# Designing a minibinder against a DUF4494 family protein

An exposed strand offers backbone groups that can hydrogen-bond to a partner, but water can satisfy those groups too. A binder must replace that water with well-aligned bonds while accommodating the polar, charged and aromatic side chains nearby. This was the problem posed by a site on a DUF4494 family protein from Prevotellamassilia timonensis.

Target sequence, possibly one domain of the protein: MQKIIQTIECSVRYVKMQPDGRTLDAREVWLVEAYSYGEAQSCLGLALSQYAQDGADGLFVQQMKSVYYAEHLTDDEAAKQRYWRVRVKLTDRNHDTGKESSVTQQWLVRADTMGRATKLATETMGDSCEMVAVTELKYNGYIER

Starting minibinder, 70 residues long: EKKSKDDLNNVDLTLSYDEKGVFGVTVDDKEHEIVSDDPKEVLEKIREIAGKKAEDYGVDVNVVKNMMKR

Backbone model:
């Protein structure tokens, strides 16, 4: 079986240690690139256990959801990365019948503002592509492969 | 023709486990619940519900145990 990198949206809960010594009951959503759900759990442990009061034993994965983003765009000049879902509509016309069909895609865009995310998406869009919506995704982090 | 689920939001398998002890499995937009304390039984049910997708996403007993470890 050929291994394919999956994009997995993982909801986690843990008691997060703050720099000032206080703790917070944290509920976070992480996007994880991994070959399997098991690998994604391991990646979350490696990334988060040092901030969890009880280490990996205190890290609880409450949901794992496979997701698909047709494009991944990053503004390399962003001071802080925020995550944006850009919905685009691609229209295709059958040259034999003249009928139009469309599909909607979701693009993941990393940028520090909605304006920067929109600009980057617009610069990437082709002629048959229409931007339908831009929504901030509340991801706390992104573990890339 | 519309291919939006295949192209836009390919959510093939969702696993969840909450504080109520209910393990959730969603496949093909159909939600299923499993109530069991035994990770092996939960995995058997996941395989019945999700079929080949449980194997394709690498869902084994350790994945289930990790989610249920509370």
């Amino acid at each position: 079986m050929q291994k394919i990198i999956q994009t997995i949206e993982c909801s986690v809960r843990y008691v997060k240690m703050q720099p000032d010594g206080r703790t917070l009951d944290a509920r976070e959503v992480w996007l994880v690139e991994a070959y399997s759900y098991g690998e994604a759990q391991s990646c979350l442990g490696l990334a988060l256990s040092q901030y969890a009061q009880d280490g990996a034993d205190g890290l609880f994965v409450q949901q794992m959801k496979s997701v698909y983003y047709a494009e991944h765009l990053t503004d390399d000049e962003a001071a802080k990365q925020r995550y944006w879902r850009v919905r685009v509509k691609l229209t295709d016309r059958n040259h034999d019948t003249g009928k139009e069909s469309s599909v909607t895609q979701q693009w993941l865009v990393r940028a520090d503002t909605m304006g920067r995310a929109t600009k980057l998406a617009t610069e990437t869009m082709g002629d048959s592509c229409e931007m339908v919506a831009v929504t901030e995704l509340k991801y706390n982090g992104y573990i890339e492969r | 023709e519309k291919k939006s689920k295949d192209d836009l939001n390919n959510v093939d398998l969702t696993l969840s486990y909450d504080e109520k002890g209910v393990f959730g499995v969603t496949v093909d937009d159909k939600e299923h619940e499993i109530v069991s304390d035994d990770p092996k039984e939960v995995l058997e049910k996941i395989r019945e519900i999700a079929g080949k997708k449980a194997e394709d996403y690498g869902v084994d007993v350790n994945v289930v145990k990790n989610m249920m470890k509370r």

All structures and binding effects here are model predictions, and experiments might show something different.

At the start, the binder's first strand paired with the target's backbone at Gln62, Met64 and Ser66. The binder's second and third helices and their adjoining loops met target Tyr37, Gln41 and Phe60. Each variant was compared with the working design, the best found up to that point, and its swaps were kept only if it ranked higher.

## The paired strand and the loop before it

The variant L15R+E55L ranked far lower than the starting design. Binder Leu15 had rested against target Tyr37 while its backbone paired with target Met64, whereas Glu55, in the binder's second helix, had only grazed target Met1. The variant could not be placed reliably on the target. Forcing a charged arginine into a nonpolar contact was a plausible cause, although the two swaps were not separated.

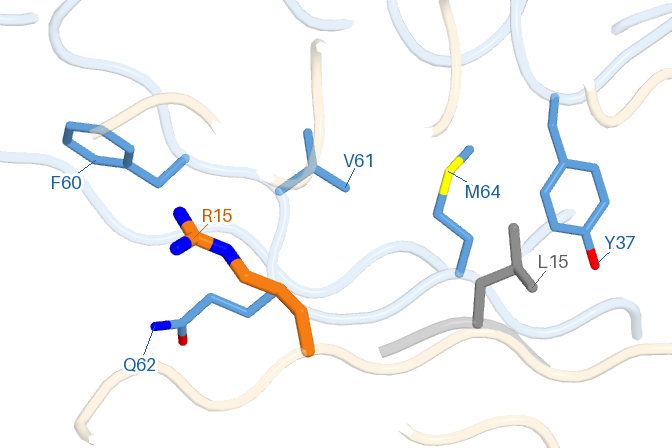
L15R overlaid on the earlier pose, with the old side chain gray, the new one orange, and target residues including Tyr37 and Met64 blue. Only one of the repeated predictions is pictured each time, with dashes for its possible hydrogen bonds; the discussion ignores those that don't recur across predictions.

With D12Y+E19Q+Y57V, predicted binding was weaker. In the binder's strand, Tyr12 paired with and leaned against target Ser66. In the following loop, neutral Gln19 lost the salt bridge that Glu19 had made to target Arg13. In the second helix, binder Val57 still met target Gln6 and Tyr37 but no longer reached Ser66. These losses may have outweighed the gains, which included new bonds to target Arg87 and Tyr68.

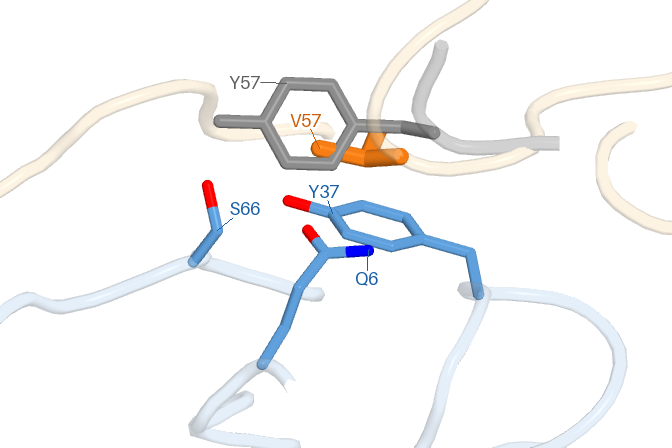
Y57V beside target Gln6, Tyr37 and Ser66.

The variant D6N+N10K ranked higher and became the working design. Both swaps lay in the binder's N-terminal loop. Asn6 brushed target Val103 and Thr104, where Asp6 had made no lasting contact, while Lys10 gave up the contact between Asn10 and target Tyr68. The loop became more positive, but the contacts did not explain the gain.

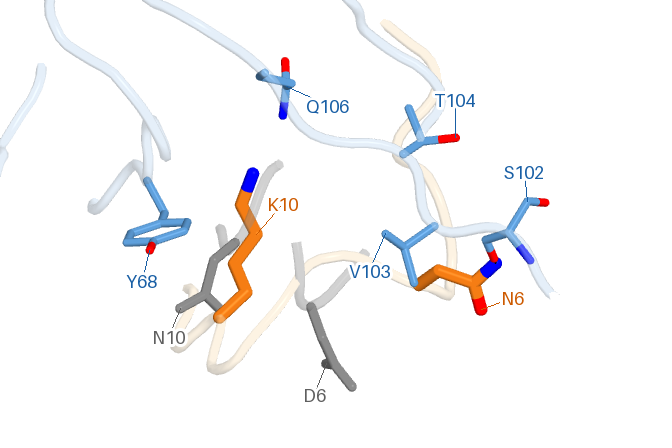
D6N+N10K near target Tyr68, Val103 and Thr104, with the old binder overlaid on the new pose.

## The helical face and the N-terminal loop

For Y57L+V63D, the predicted effect was strongly negative. Binder Tyr57 had lain against target Gln6, Tyr37 and Ser66, and Val63, in the binder's third helix, against target Tyr37 and Gln41. No dependable bound arrangement emerged for the variant. Losing the broad aromatic ring, putting a carboxylate where water would be excluded, or both could have disrupted this face.

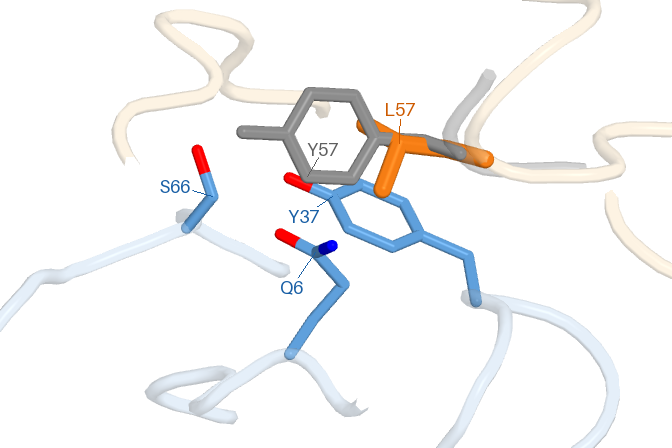
Y57L with target Gln6, Tyr37 and Ser66.

The variant K2W+L8S+S16Q was predicted to bind much worse. Binder position 2 stayed free of the target, and Ser8 lost the light contacts of Leu8 with target Tyr68 and Gln105. In the binder's strand, Gln16 added a hydrogen bond to target Gln63, while binder Val63 stopped nestling against target Gln41. The cause was unclear, but an added hydrogen bond evidently did not guarantee an improvement.

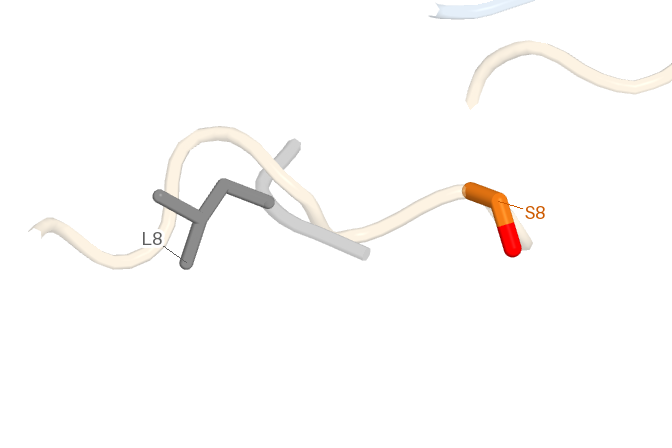
L8S, with the old binder overlaid on the new pose and no target residue near enough to draw.

The single swap V59F ranked far lower. Val59, in the loop between the binder's second and third helices, had touched target Tyr37, and with phenylalanine there the binder's placement became uncertain. Since both side chains are hydrophobic, the likely problem was size or shape: a ring may not fit where valine did.

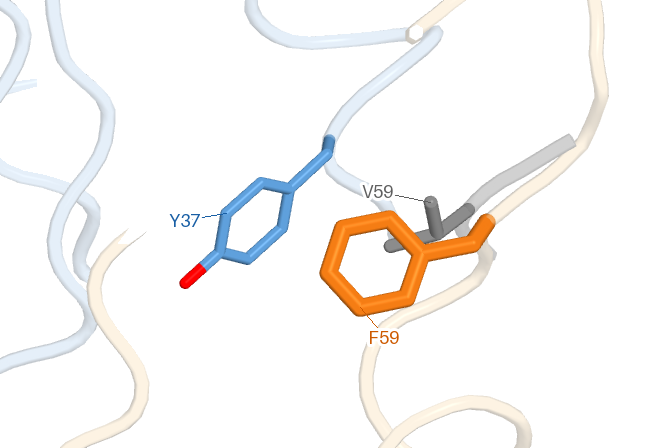
V59F next to target Tyr37.

Predicted binding was weaker with N6E. Binder Asn6 had skimmed target Val103 and Thr104, and Glu6 kept only a faint contact with Thr104. Together with the earlier gain from a variant that removed Asp6, this suggested that negative charge was unfavorable here, though such slight contacts offered no clear mechanism.

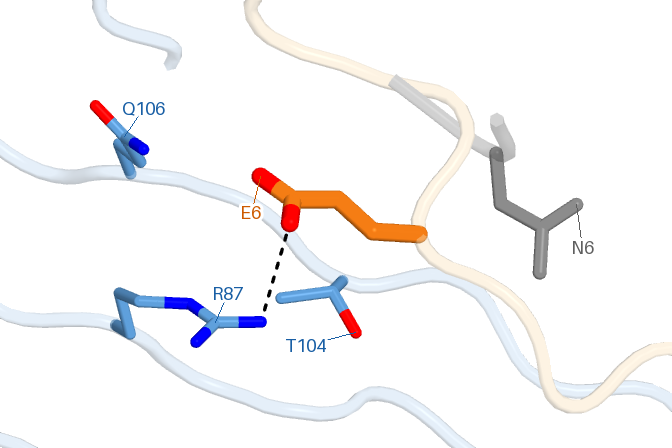
N6E near target Arg87, Thr104 and Gln106, with the old binder overlaid on the new pose.

## The middle of the strand and the C-terminal end

The swap T14V had a positive predicted effect and was carried forward. Like threonine, valine at this binder strand position lay against target Gln63 and Lys65, and neighboring binder Leu13 now settled against target Tyr37. Valine keeps threonine's branched shape but replaces its hydroxyl with a methyl group. That probably suited the hydrocarbon stems of glutamine and lysine, whose side chains are polar mainly at their tips.

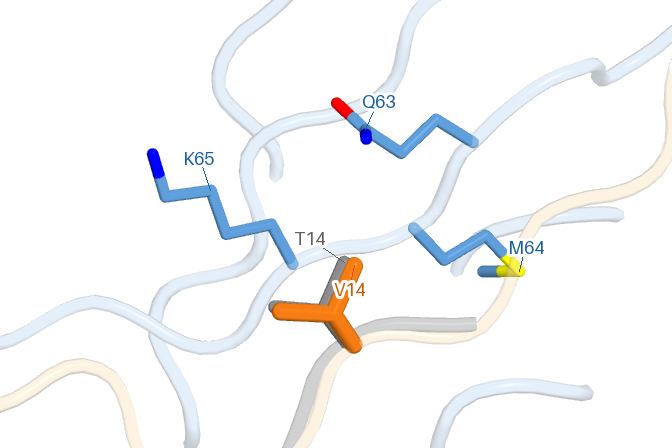
T14V alongside target Gln63, Met64 and Lys65.

The variant K69D was predicted to bind worse. Near the binder's C terminus, Lys69 had hydrogen-bonded to the backbone of target Ala56 and Leu59 and stretched along Phe60. Asp69 lost those bonds and scarcely reached the ring. A short carboxylate cannot donate hydrogen bonds to backbone carbonyls, which likely accounted for the decline.

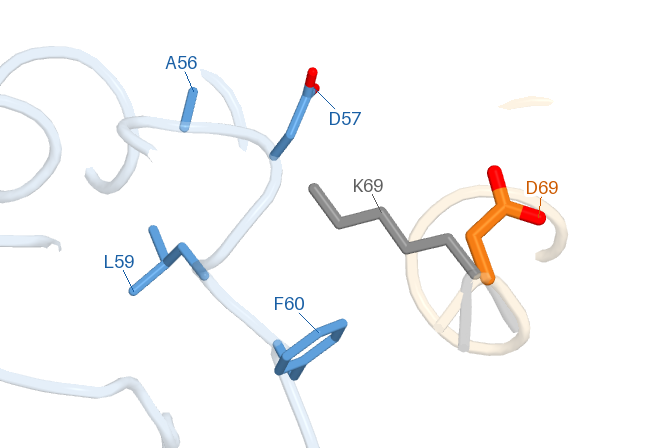
K69D with target Ala56, Asp57, Leu59 and Phe60.

With V14S+V63M, predicted binding was much weaker. Binder Ser14 traded close packing against target Gln63 for a hydrogen bond. Binder Met63 kept the contacts of valine and also reached target Gly38, but binder Val59 came away from target Tyr37, and binder Met67 from target Met64. The longer methionine may have displaced its neighbors, or serine may have supported the strand less well.

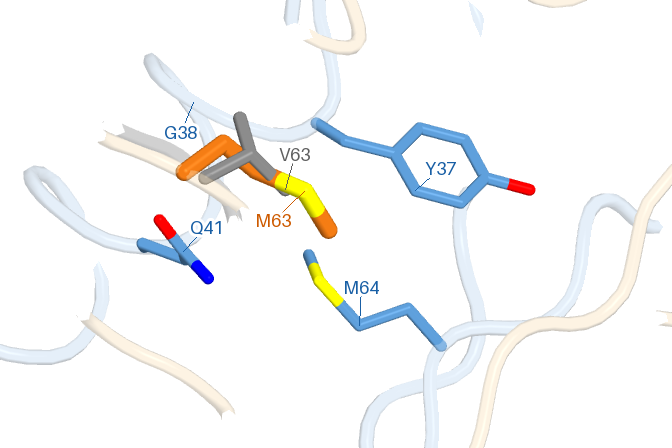
V63M among target Tyr37, Gly38, Gln41 and Met64.

The combination L8P+L13P+D56N ranked far lower. In the binder's strand, Pro13 lost the backbone pairing of Leu13 with target Ser66 and its side-chain contact with target Tyr37. Binder Pro8 drew back from target Tyr68, while binder position 56 remained marginal to the interface. Proline has no backbone NH to donate, making L13P the leading suspect, though it was not tested alone.

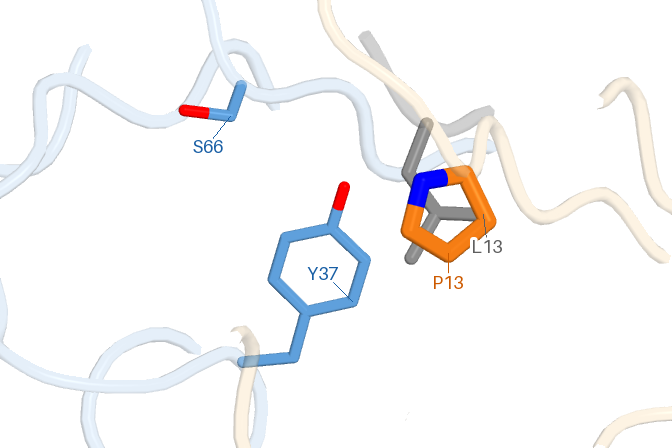
L13P beside target Tyr37 and Ser66.

## The strand and the outlying loops

The variant S4N+K10N+T26I was predicted to bind better and became the working design. Binder positions 4, in the N-terminal loop, and 26, in the second strand, made no persistent target contact before or after. The restored Asn10, unlike lysine, hydrogen-bonded to the backbone of target Tyr68 and rested against Tyr68 and Gln106. Binder Asp12 also paired with target Ser66, while several contacts nearer the binder's N terminus disappeared.

Longer backbone pairing was a reasonable explanation. However, the opposite swap, N10K, had also belonged to an improved variant, so the value of asparagine may have depended on its surroundings, or the accompanying swaps may have supplied the gains.

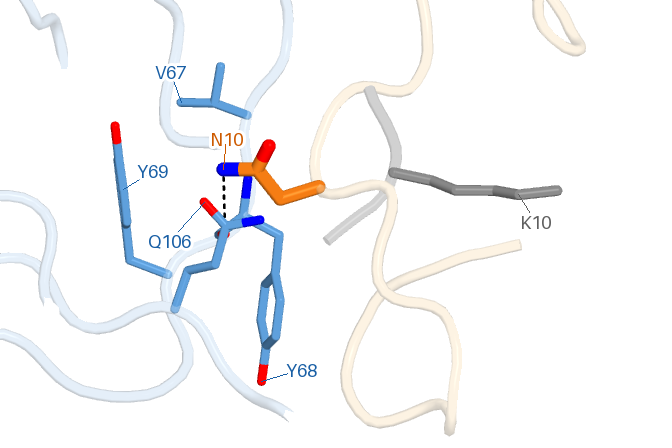
K10N with target Val67, Tyr68, Tyr69 and Gln106.

The predicted effect of V14I+Y17W+E19R was strongly negative. In the binder's strand, Ile14 kept the contacts with target Gln63 and Lys65, and Trp17 kept the backbone bond to target Gln62. Binder Arg19, however, lost the salt bridge to target Arg13 and only brushed Phe60 and Gln62. Charge reversal was the most visible liability, although the bulkier strand residues could have contributed.

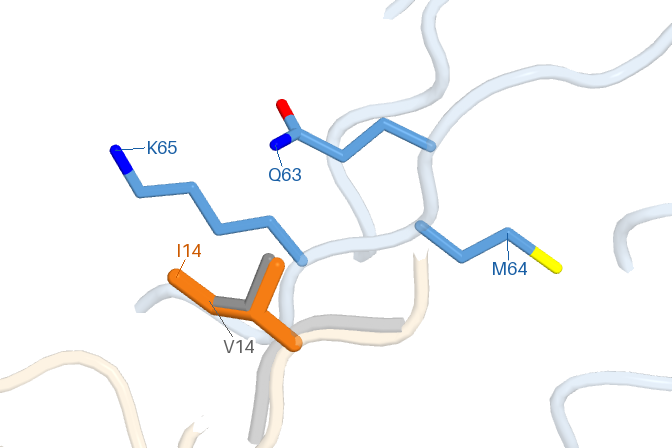
V14I alongside target Gln63, Met64 and Lys65.

The pair D56N+K69V ranked far lower. Binder Asp56 had only grazed target Gln6, whereas Lys69 had tied the binder's tail to target Ala56, Leu59 and Phe60. The modelled complex was too uncertain for new contacts to be read. Valine lacks both the reach and the amino group of lysine, so the result agreed with K69D, but D56N could not be cleared of a role.

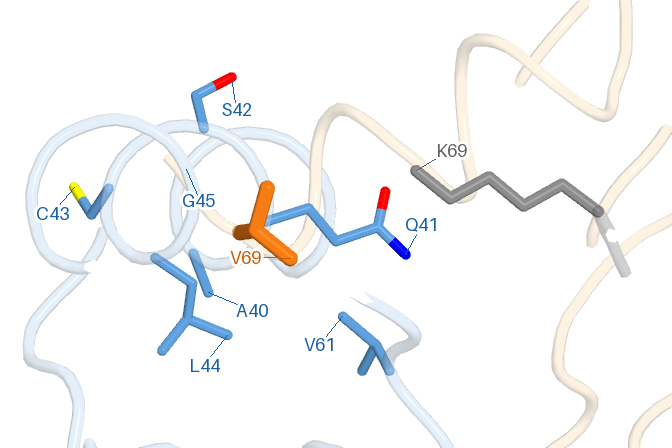
K69V overlaid on the earlier pose, near target residues including Gln41, Leu44 and Val61.

For V14E+E19K, predicted binding was much weaker. Binder Glu14 stayed against target Gln63 and Lys65 and added a hydrogen bond to Gln63, but binder Leu13 lost its side-chain contact with target Tyr37. Binder Lys19 put a positive charge beside target Arg13, presumably turning attraction into repulsion. Every variant that replaced Glu19 ranked lower, though each carried other swaps too.

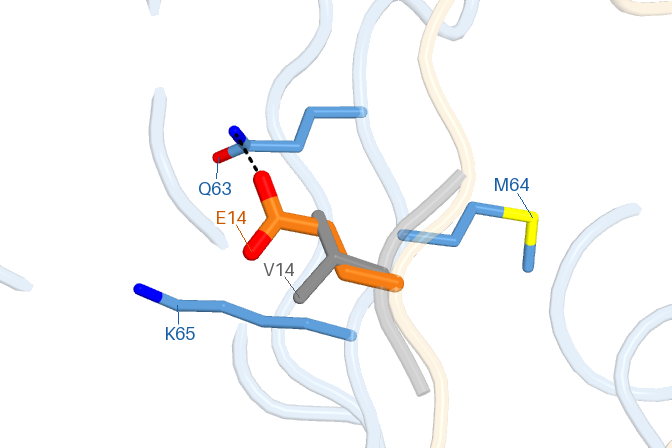
V14E with target Gln63, Met64 and Lys65.

The variant K2L+D12M+S16G was predicted to bind far worse. Binder Leu2 found new contacts with target Leu90, Thr91 and Asp92. In the binder's strand, Met12 kept a hydrogen bond to target Ser66 but lost the backbone-to-backbone pairing, and Gly16 retained little contact with target Gln63. Glycine is flexible and generally a poor strand former, so a loosened strand may have cost more than the N terminus gained.

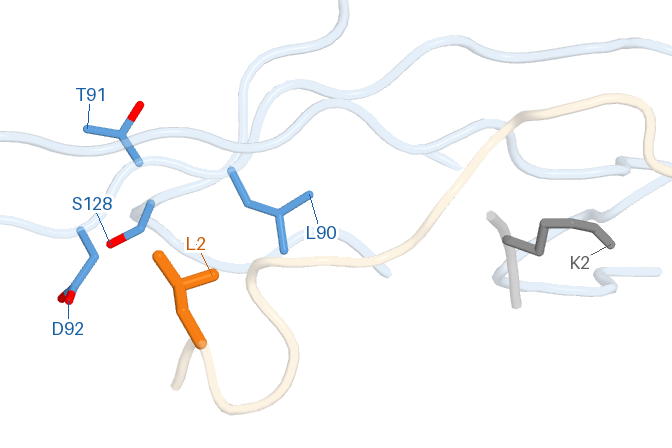
K2L near target Leu90, Thr91 and Asp92, with the old binder overlaid on the new pose.

## The interface as a whole

The best design came from the S4N+K10N+T26I variant. It differed from the start by S4N+D6N+T14V+T26I, since position 10 had returned to asparagine. It ranked far higher than the starting design, and its interface was predicted with confidence.

Final sequence: EKKNKNDLNNVDLVLSYDEKGVFGVIVDDKEHEIVSDDPKEVLEKIREIAGKKAEDYGVDVNVVKNMMKR

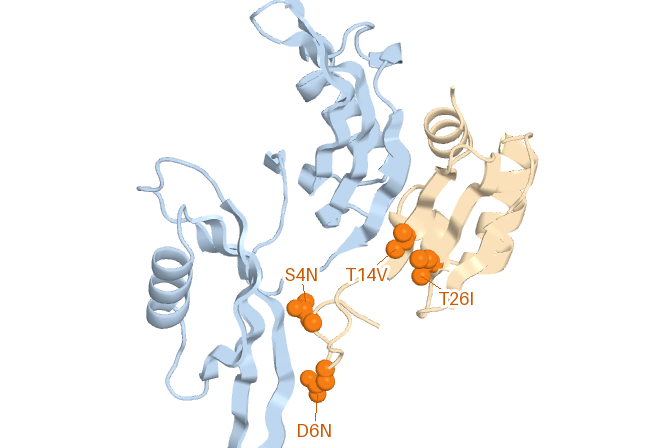
The final complex, with the target pale blue, the binder pale orange, and side chains that differ from the start as orange spheres.

The predictions favored a binder whose residues 10 to 17 ran along the target, pairing with its backbone at Tyr68, Ser66, Met64 and Gln62. Valine at binder position 14, against target Gln63 and Lys65, was the only improvement traced to a single swap. Around target Tyr37, they favored a close-fitting hydrophobic group of binder residues: Leu13 and Leu15, aromatic Tyr57, and compact Val59 and Val63.

At the margins, the preferred binder had acidic Glu19 facing target Arg13, a long hydrogen-bond donor in Lys69, and neutral Asn6. The clearest things to avoid were a bulky ring at binder position 59 and an acid at 6 or 69. Combined swaps also argued, less directly, against proline or glycine in the paired strand, charges beside target Tyr37, and a positive residue at binder position 19.